Scientist: The target is the probable chemoreceptor glutamine deamidase CheD from Chlorobium sp. N1: MTGMMIQPQQTVVYTGEVATTRSGEILISSPLGSCIAICAYCPGNRVGGLAHVMLPGHPPSAATTDRNRYAGHALKTLLNDMREKGAEPETLRVCLIGGANVLKREHDTIHIDNLHSLTAILENAGIPVCCSSTGGFERMIARLDTQNGILFQSIGNSPETRLFDFHSTH

The starting binder is a nanobody, numbered sequentially along its chain: QVQLQESGGGLVQAGGSLRLSCVASGRISKILRVVWFRQAPGKERKFVAAIVSRSTFYAESVKGRFTISRDNAKNTVHLQMNSLKPEDTAVYYCHSKDFELNEEYWGKGTQVTVSS

Computed backbone of the complex, before any changes:
């Protein structure tokens, strides 16, 4: 009864997965520890995408499976899939969520390396990062409402908050 | 080729402050990522703090006492260390990576000694 004809479809994006839509879906990450969600949106055509990145850099070889776990390949897949759905490169906007050190390991910089790799790849592609919610020690969840172009997040057990409006200027 | 140089170490009494600098030079005009590590004698190198673009990260043991910041005009990253403790005594190294070239860059380190 509830959610029948009015509720938008929700898609959970697990580690190493990429999802895109132009049909107004809710794209929601599974919990993000050291992983980073790339949250992308083109307001003109309401094309949205979410990639759940686990590892920095690029797949080490052509034989590597689950290649979207890696920052470089995940971004390529995300952008290509969004472009196939009509995303316009000039209006593409990106936000990053995650990259926490939830295990509090003193020698572990994977969360930093993930953010660095994504930031460098995005800069080289000429894609500005509009907003970032990264770091800390608590898991995060990203929720992209592609119908309205609004990005929400939750941090740990805290209530969900609005992080960014993709239709906002600047 | 990118080179990193640390400076600002020295001897300070507990409760005092020091400011470390990491200057980048060479082929790269902008360093997106600088990570500070420290290594006490006989111990493994440990993460201290990092800055990636505008995002900052701190080890739990230094959060609230240390502040990392960037001066892009000078390709310099600073580590402001306040309320220093004898346990902060170590050689401090700055570090960066280039994931496209698969290269790492290390400074030669700067000694910080905190006396009680």
């Amino acid at each position: 009864m509830t959610g029948m004809m009015i509720q938008p479809q929700q898609t959970v994006v697990y580690t190493g997965e990429v999802a895109t839509t132009r049909s107004g879906e809710i794209l929601i990450s599974s919990p993000l520890g050291s992983c980073i969600a790339i949250c992308a949106y083109c307001p003109g055509n309401r094309v949205g995408g979410l990639a759940h990145v686990m590892l920095p850099g690029h797949p080490p070889s052509a034989a590597t499976t689950d290649r979207n776990r890696y920052a470089g390949h995940a971004l390529k897949t995300l952008l290509n899939d969004m472009r196939e759905k009509g995303a316009e490169p000039e209006t593409l906007r990106v936000c990053l969520i995650g990259g926490a050190n939830v295990l509090k390991r003193e020698h572990d910089t994977i969360h930093i390396d993930n953010l660095h790799s994504l930031t460098a790849i995005l800069e080289n592609a000429g894609i500005p990062v509009c907003c970032s919610s990264t770091g800390g020690f608590e898991r995060m969840i990203a929720r992209l409402d592609t119908q309205n172009g609004i990005l929400f997040q939750s941090i740990g057990n805290s209530p969900e908050t609005r992080l960014f409006d993709f239709h906002s200027t600047h | 080729q990118v080179q990193l140089q640390e400076s600002g170490g020295g001897l300070v009494q507990a409760g005092g402050s020091l400011r470390l600098s990491c200057v980048a030079s060479g082929r790269i005009s902008k360093i997106l990522r600088v990570v500070w590590f420290r290594q006490a004698p006989g111990k493994e190198r440990k993460f201290v703090a990092a800055i990636v673009s505008r995002s900052t990260f701190y080890a739990e043991s230094v959060k609230g006492r240390f502040t990392i910041s960037r001066d892009n005009a000078k390709n310099t990253v600073h580590l402001q260390m306040n309320s220093l403790k004898p346990e902060d005594t170590a050689v401090y190294y700055c570090h960066s990576k280039d994931f496209e070239l698969n290269e790492e860059y290390w400074g030669k380190g700067t000694q910080v000694t905190v006396s009680s």

Where does it sit?

Colleague: Mainly against the target's helical stretch from His111 to Asn124, with strand residue Thr134 and loops around His58, Glu106 and Phe137 nearby. All three CDRs and part of the framework take part. Every structure and binding effect here is computed, and none is measured.

Scientist: Is p.Arg33Phe + p.Phe99Glu predicted to be deleterious to binding?

Colleague: Yes, severely. In the starting design, CDR1 Arg33 forms a salt bridge with target Asp113 and rests against His116, while CDR3 Phe99 lies against target Pro56, Gly57, Asp113, His116 and Ser117. The variant cannot be placed reliably. Losing a charge pair and bringing an acid near Asp113 could both hurt.

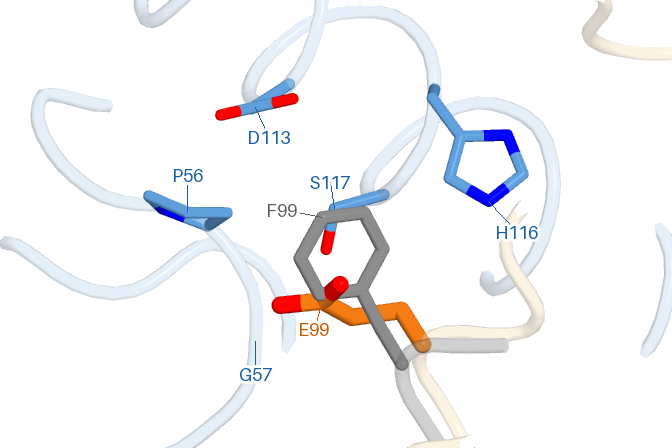
The p.Phe99Glu site by target Asp113, His116 and Ser117, with the old side chain gray, the new one orange and target residues blue. Here and below, any dashes link polar atoms that lie close in one sampled model; the text goes by what most predictions agree on, which may be fewer bonds.

Scientist: Is p.Ser53Arg + p.Phe99Tyr a predicted improvement on the baseline?

Colleague: No, a long step backward. CDR2 Ser53 only grazes target Thr119, and the variant has no dependable binding position. Arginine's bulk or tyrosine's added hydroxyl may fit poorly, but this round cannot separate them.

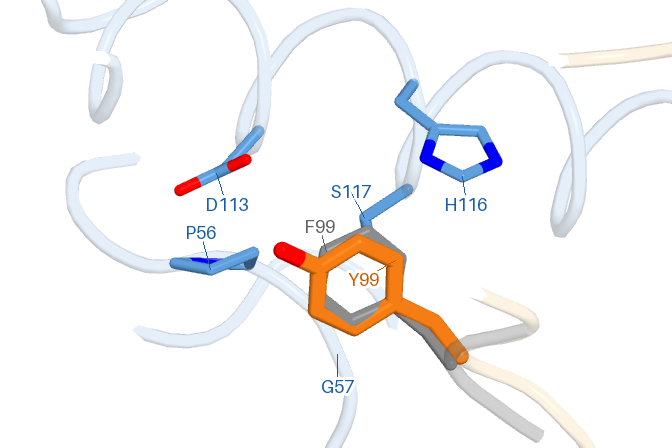
The p.Phe99Tyr site by target Pro56, Gly57 and His116.

Scientist: Does p.Lys30Trp improve the predicted affinity?

Colleague: No, it drops. CDR1 Lys30 pairs with target Glu123, and a neutral indole cannot replace that salt bridge. This is a plausible cause, though the variant's placement is too uncertain to show new contacts.

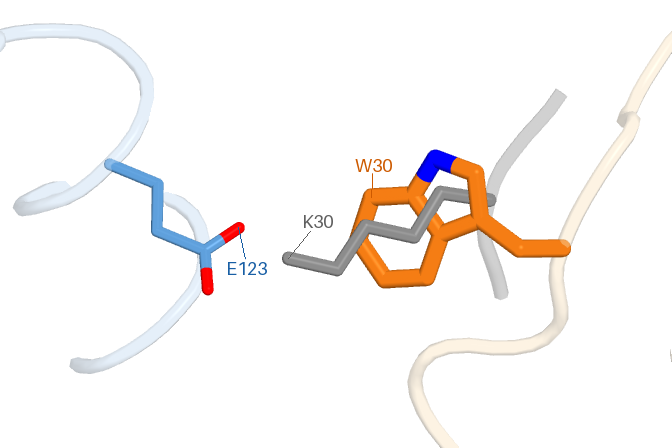
The p.Lys30Trp site by target Glu123.

Scientist: Is p.Ser55Thr expected to harm binding?

Colleague: No, it is advantageous and becomes the baseline. CDR2 Ser55 hydrogen-bonds to target Thr134. Threonine keeps that bond and also nestles against Leu115 and Thr134, so its extra methyl probably fills a little nonpolar space.

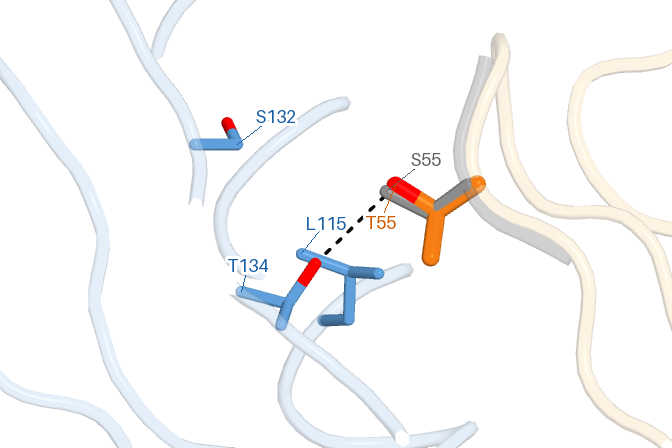
The p.Ser55Thr site by target Leu115, Ser132 and Thr134.

Scientist: Is p.Ser53Tyr predicted to beat that baseline?

Colleague: No, it is a step backward. Tyrosine turns serine's glancing contact with target Thr119 into a firm one, but binder Leu32 loses touch with target His116. The ring may gain its place at the expense of neighboring packing.

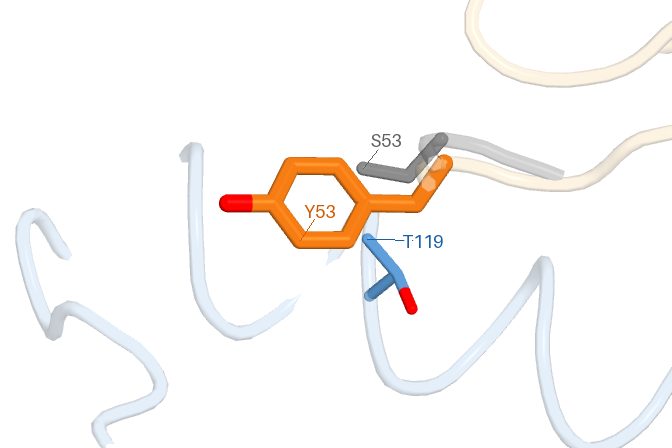
The p.Ser53Tyr site by target Thr119.

Scientist: Does p.Ile31Val + p.Arg33Gly raise the computed affinity?

Colleague: Yes, greatly, and both substitutions carry forward. CDR1 position 31 has no lasting target contact before or after. Position 33 gives up its salt bridge to target Asp113 and gains a backbone hydrogen bond to His116. Binder Phe47, Lys97 and Phe99 gain contact with target Thr109, Asp113 and Gly57 respectively, although binder Glu60 loses its salt bridge to Lys104. Removing arginine may let the surfaces settle closer, but this round isolates neither change.

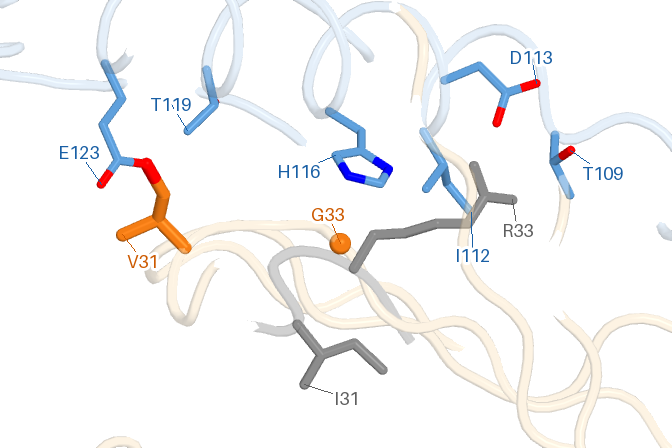
The p.Ile31Val + p.Arg33Gly sites by target Asp113, His116, Thr119 and Glu123.

Scientist: Is p.Leu32Tyr + p.Phe99Asn deleterious in the predictions?

Colleague: Yes, strongly. CDR1 Leu32 now touches target Ala120, whereas tyrosine also reaches His116, Thr119 and Glu123 and hydrogen-bonds to Asn124. Asn99, however, only skims target His116 and Ser117, and binder Glu100 trades its hydrogen bond with His58 for one with Asn124. Losing the Phe99 ring may outweigh the additions, though the two effects are entangled.

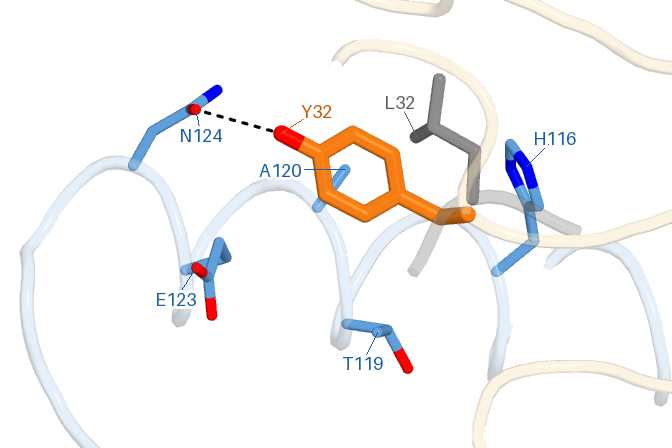
The p.Leu32Tyr site by target His116, Ala120, Glu123 and Asn124.

Scientist: Is p.Val52Thr predicted to improve on the baseline?

Colleague: No, it falls far behind. CDR2 Val52 lies against target Leu115 and His116, but threonine keeps only His116. Binder Thr55 also leaves target Thr134, while Ser53 gains a hydrogen bond to Glu123. Valine and threonine have similar shapes, so the likely problem is a polar hydroxyl where leucine favors a hydrocarbon partner.

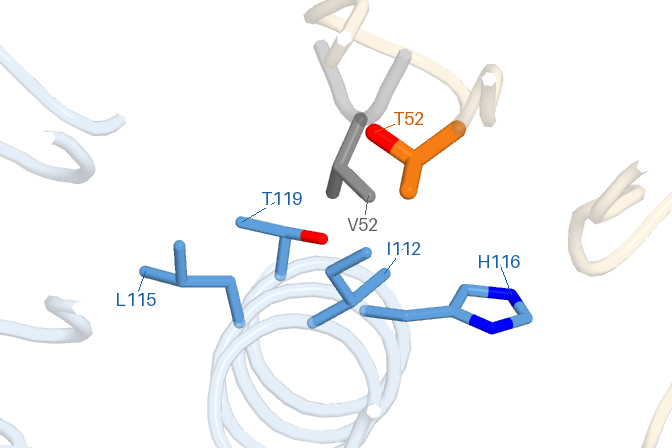
The p.Val52Thr site by target Ile112, Leu115 and His116.

Scientist: Does p.Ile28Val improve the modelled affinity?

Colleague: No, it holds about steady, and the baseline stays. Neither side chain at this CDR1 position keeps contact with the target, so trimming a carbon probably matters little. Binder Leu32 picks up target Thr119 without evident benefit.

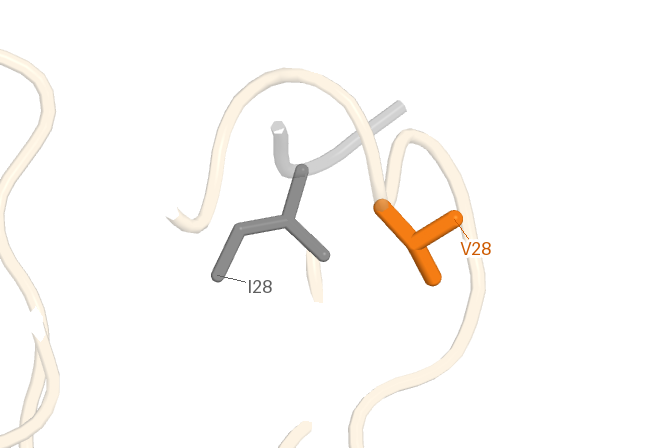
The p.Ile28Val site, with no target residue near enough to draw.

Scientist: Is p.Gly33Leu predicted to hurt binding?

Colleague: Yes, it is deleterious. Leucine leans on target His116, but glycine's backbone hydrogen bond to that residue disappears. Binder Val31 gains contact with target Thr119 and Ala120, which does not compensate. A side chain here may keep the backbone from approaching the histidine.

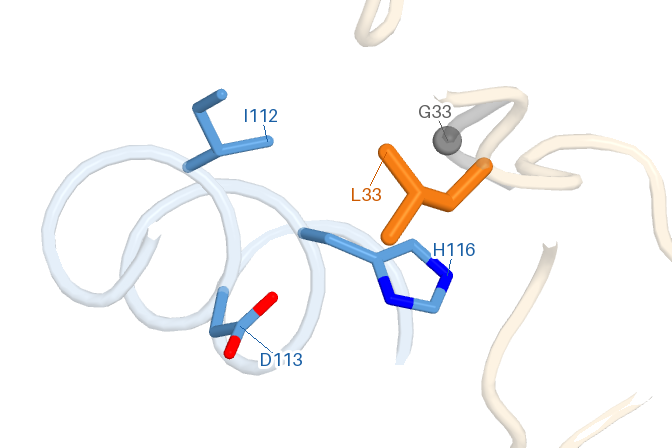
The p.Gly33Leu site by target Ile112, Asp113 and His116.

Scientist: Is p.Ala50Leu + p.Ser96Trp expected to outdo the baseline?

Colleague: No, it is a step back. CDR2 Ala50 sits against target Ile112, whereas leucine meets His116 instead. Binder Ser96 brushes His116, and tryptophan finds no stable partner. The binder shifts, making some new contacts but pulling its Val52 and Thr55 off target Leu115. Added bulk at either position could be responsible.

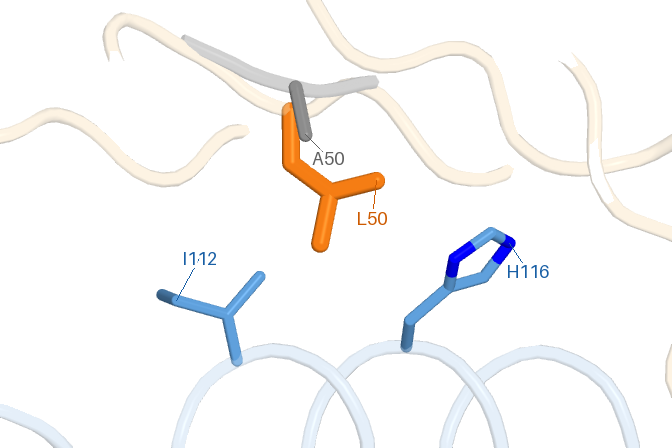
The p.Ala50Leu site by target Ile112 and His116, with the old binder laid onto the new pose.

Scientist: Does p.Lys97Tyr increase the predicted affinity?

Colleague: No, it drops sharply. CDR3 Lys97 lies against target Asp113 and, with Arg33 gone, supplies the remaining salt bridge to it. The tyrosine variant has no trustworthy placement, which suggests that this acid needs a positive partner.

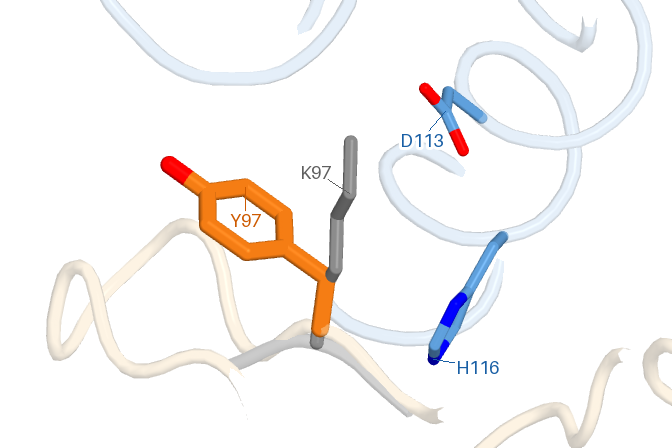
The p.Lys97Tyr site by target Asp113 and His116, with the variant laid onto the earlier design's pose.

Scientist: Is p.Gly33Ser deleterious to predicted binding?

Colleague: Yes. Like leucine, serine touches target His116 but forfeits the backbone hydrogen bond, and binder Phe99 loses target Gly57. New polar contacts from binder Glu60 and Ser61 to target Lys104 and Glu106 do not rescue it. Even a small side chain seems unwelcome, whether through crowding or reduced backbone freedom.

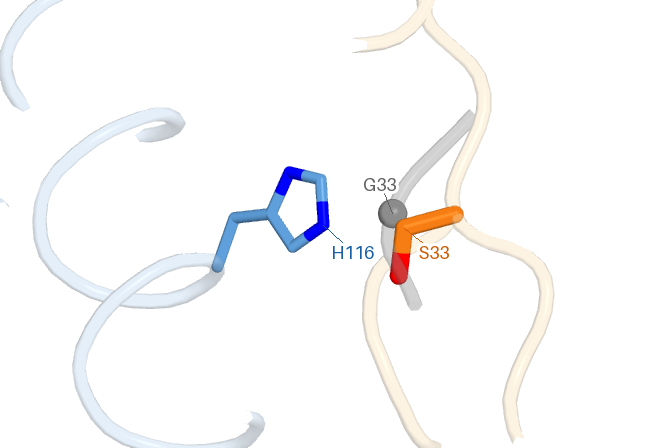
The p.Gly33Ser site by target His116.

Scientist: Is p.Phe99Ser a predicted advance on the baseline?

Colleague: No, a major setback. Of the target patch beneath the phenyl ring, serine retains only Ser117, and binder Glu100 no longer rests against target His58. This single substitution shows that Phe99 matters in its own right, probably because its broad nonpolar face spans both loop and helix.

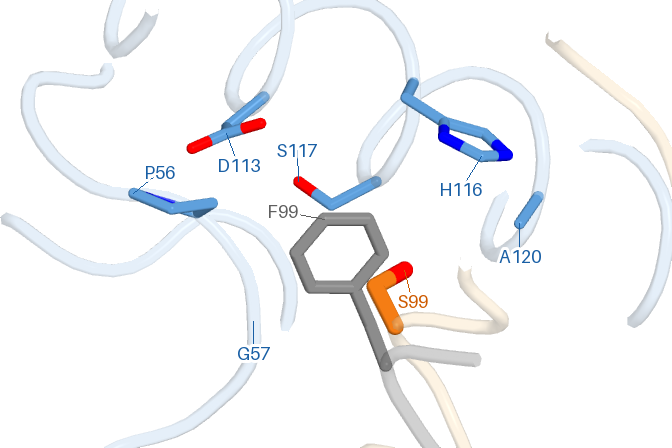
The p.Phe99Ser site by target Pro56, Gly57, Asp113, His116 and Ser117.

Scientist: Does p.Leu32Phe improve the computed affinity?

Colleague: No, it is about the same, so leucine stays. Contact with target Ala120 gives way to a light touch on His116, and binder Glu60 regains its salt bridge to target Lys104. Position 32 appears to tolerate either hydrophobic side chain.

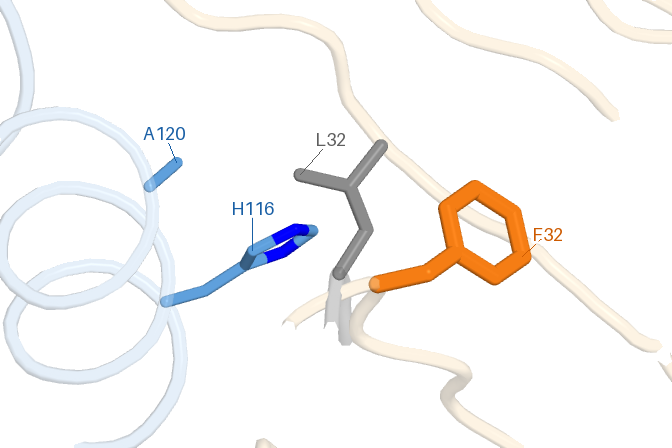
The p.Leu32Phe site by target His116 and Ala120.

Scientist: Is p.Ala50Pro expected to be harmful?

Colleague: No, it is neutral and is not kept. Proline, compact and nonpolar like alanine, still meets target Ile112. Binder Leu32, Val35 and Lys46 gain contact with target Thr119, Ile112 and Glu106 respectively, while binder Thr55 loses Thr134. These changes may roughly cancel.

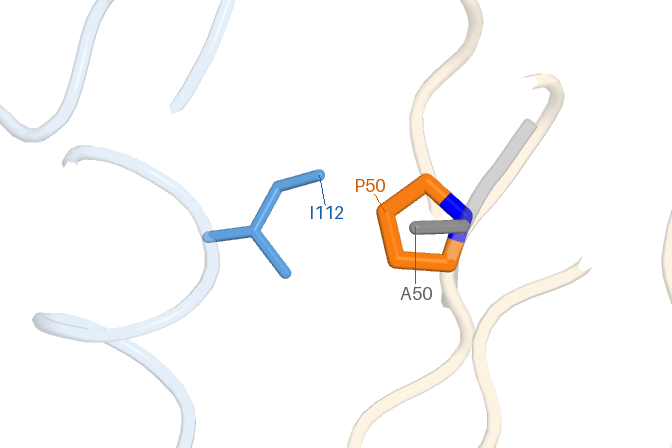
The p.Ala50Pro site by target Ile112.

Scientist: Is p.Ser29Pro predicted to be better than the baseline?

Colleague: Yes, an improvement, and it becomes the baseline. Neither residue at this CDR1 position holds a target contact, but binder Val31 now settles against target Thr119 and Ala120, and binder Glu60 against Lys104. Proline may stiffen the loop in a useful shape. Contacts alone do not explain the gain, since Val31 makes the same new ones in the weaker Leu33 variant.

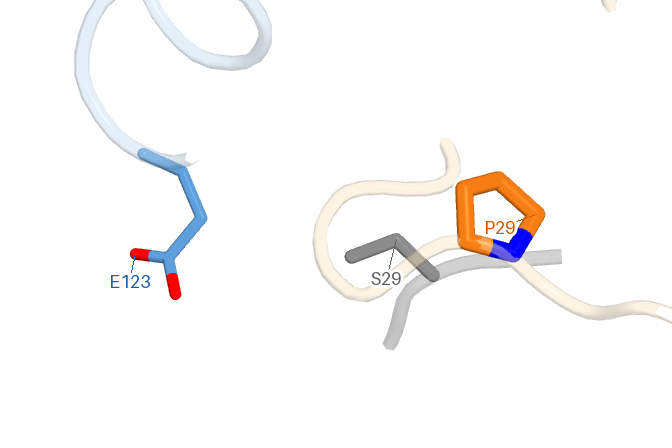
The p.Ser29Pro site near target Glu123.

Scientist: Does p.Val31Ile + p.Thr55Ser improve the predicted affinity?

Colleague: No, it drops. Restoring isoleucine removes position 31's contacts with target Thr119, Ala120 and Glu123, though binder Leu32 takes over the first two. Ser55 only grazes target Leu115 and Thr134, without the hydrogen bond, and binder Lys30 and Glu60 lose contact with target Glu123 and Lys104. This agrees with the earlier preference for Thr55, but leaves valine's own contribution unresolved.

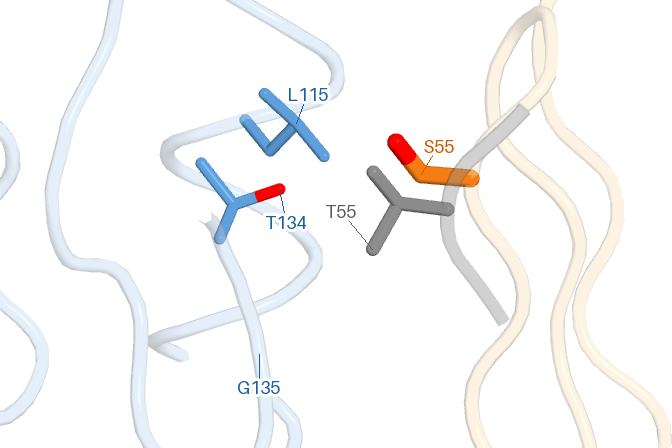
The p.Thr55Ser site by target Leu115, Thr134 and Gly135.

Scientist: Which design comes out best overall?

Colleague: The one carrying p.Ser29Pro + p.Ile31Val + p.Arg33Gly + p.Ser55Thr. Its interface is modelled with confidence, and it is predicted to bind far better than the start: QVQLQESGGGLVQAGGSLRLSCVASGRIPKVLGVVWFRQAPGKERKFVAAIVSRTTFYAESVKGRFTISRDNAKNTVHLQMNSLKPEDTAVYYCHSKDFELNEEYWGKGTQVTVSS

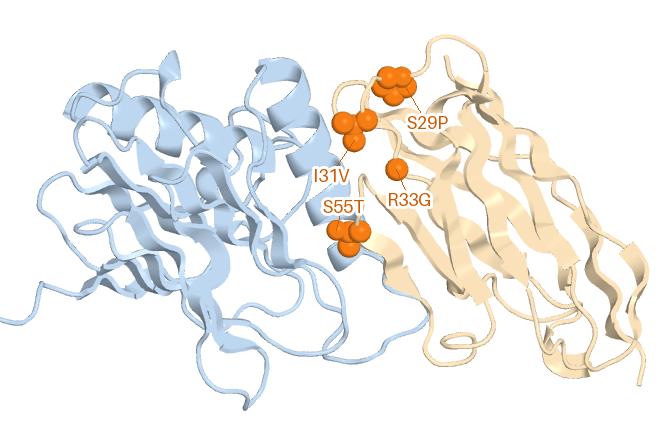
The final complex, with the target pale blue, the binder pale orange and side chains that differ from the start as orange spheres.

Scientist: What does this target want from a binder?

Colleague: The predictions favor a close fit along its helix. That means binder Phe99 spanning target Pro56, Asp113, His116 and Ser117, a positive Lys97 for Asp113, and Gly33 offering its backbone to His116. Target Leu115 suits the nonpolar Val52 and the methyl-bearing Thr55, which also hydrogen-bonds to Thr134, while Ile112 accepts a compact residue at binder position 50. In CDR1, Pro29 is favored, with Val31 against the helix and Lys30 beside target Glu123.

Binder Phe37, Phe47 and Phe57 add aromatic contacts around target Thr109 and Ile112, and binder Glu60 and Glu100 pair with Lys104 and His58, though no round tests these positions. Binder positions 28 and 32 tolerate the hydrophobic swaps tried singly. The predictions argue against side chains at 33, a polar residue at 52, bulk at 53, aromatics in place of Lys30 or Lys97, and a small polar replacement for Phe99.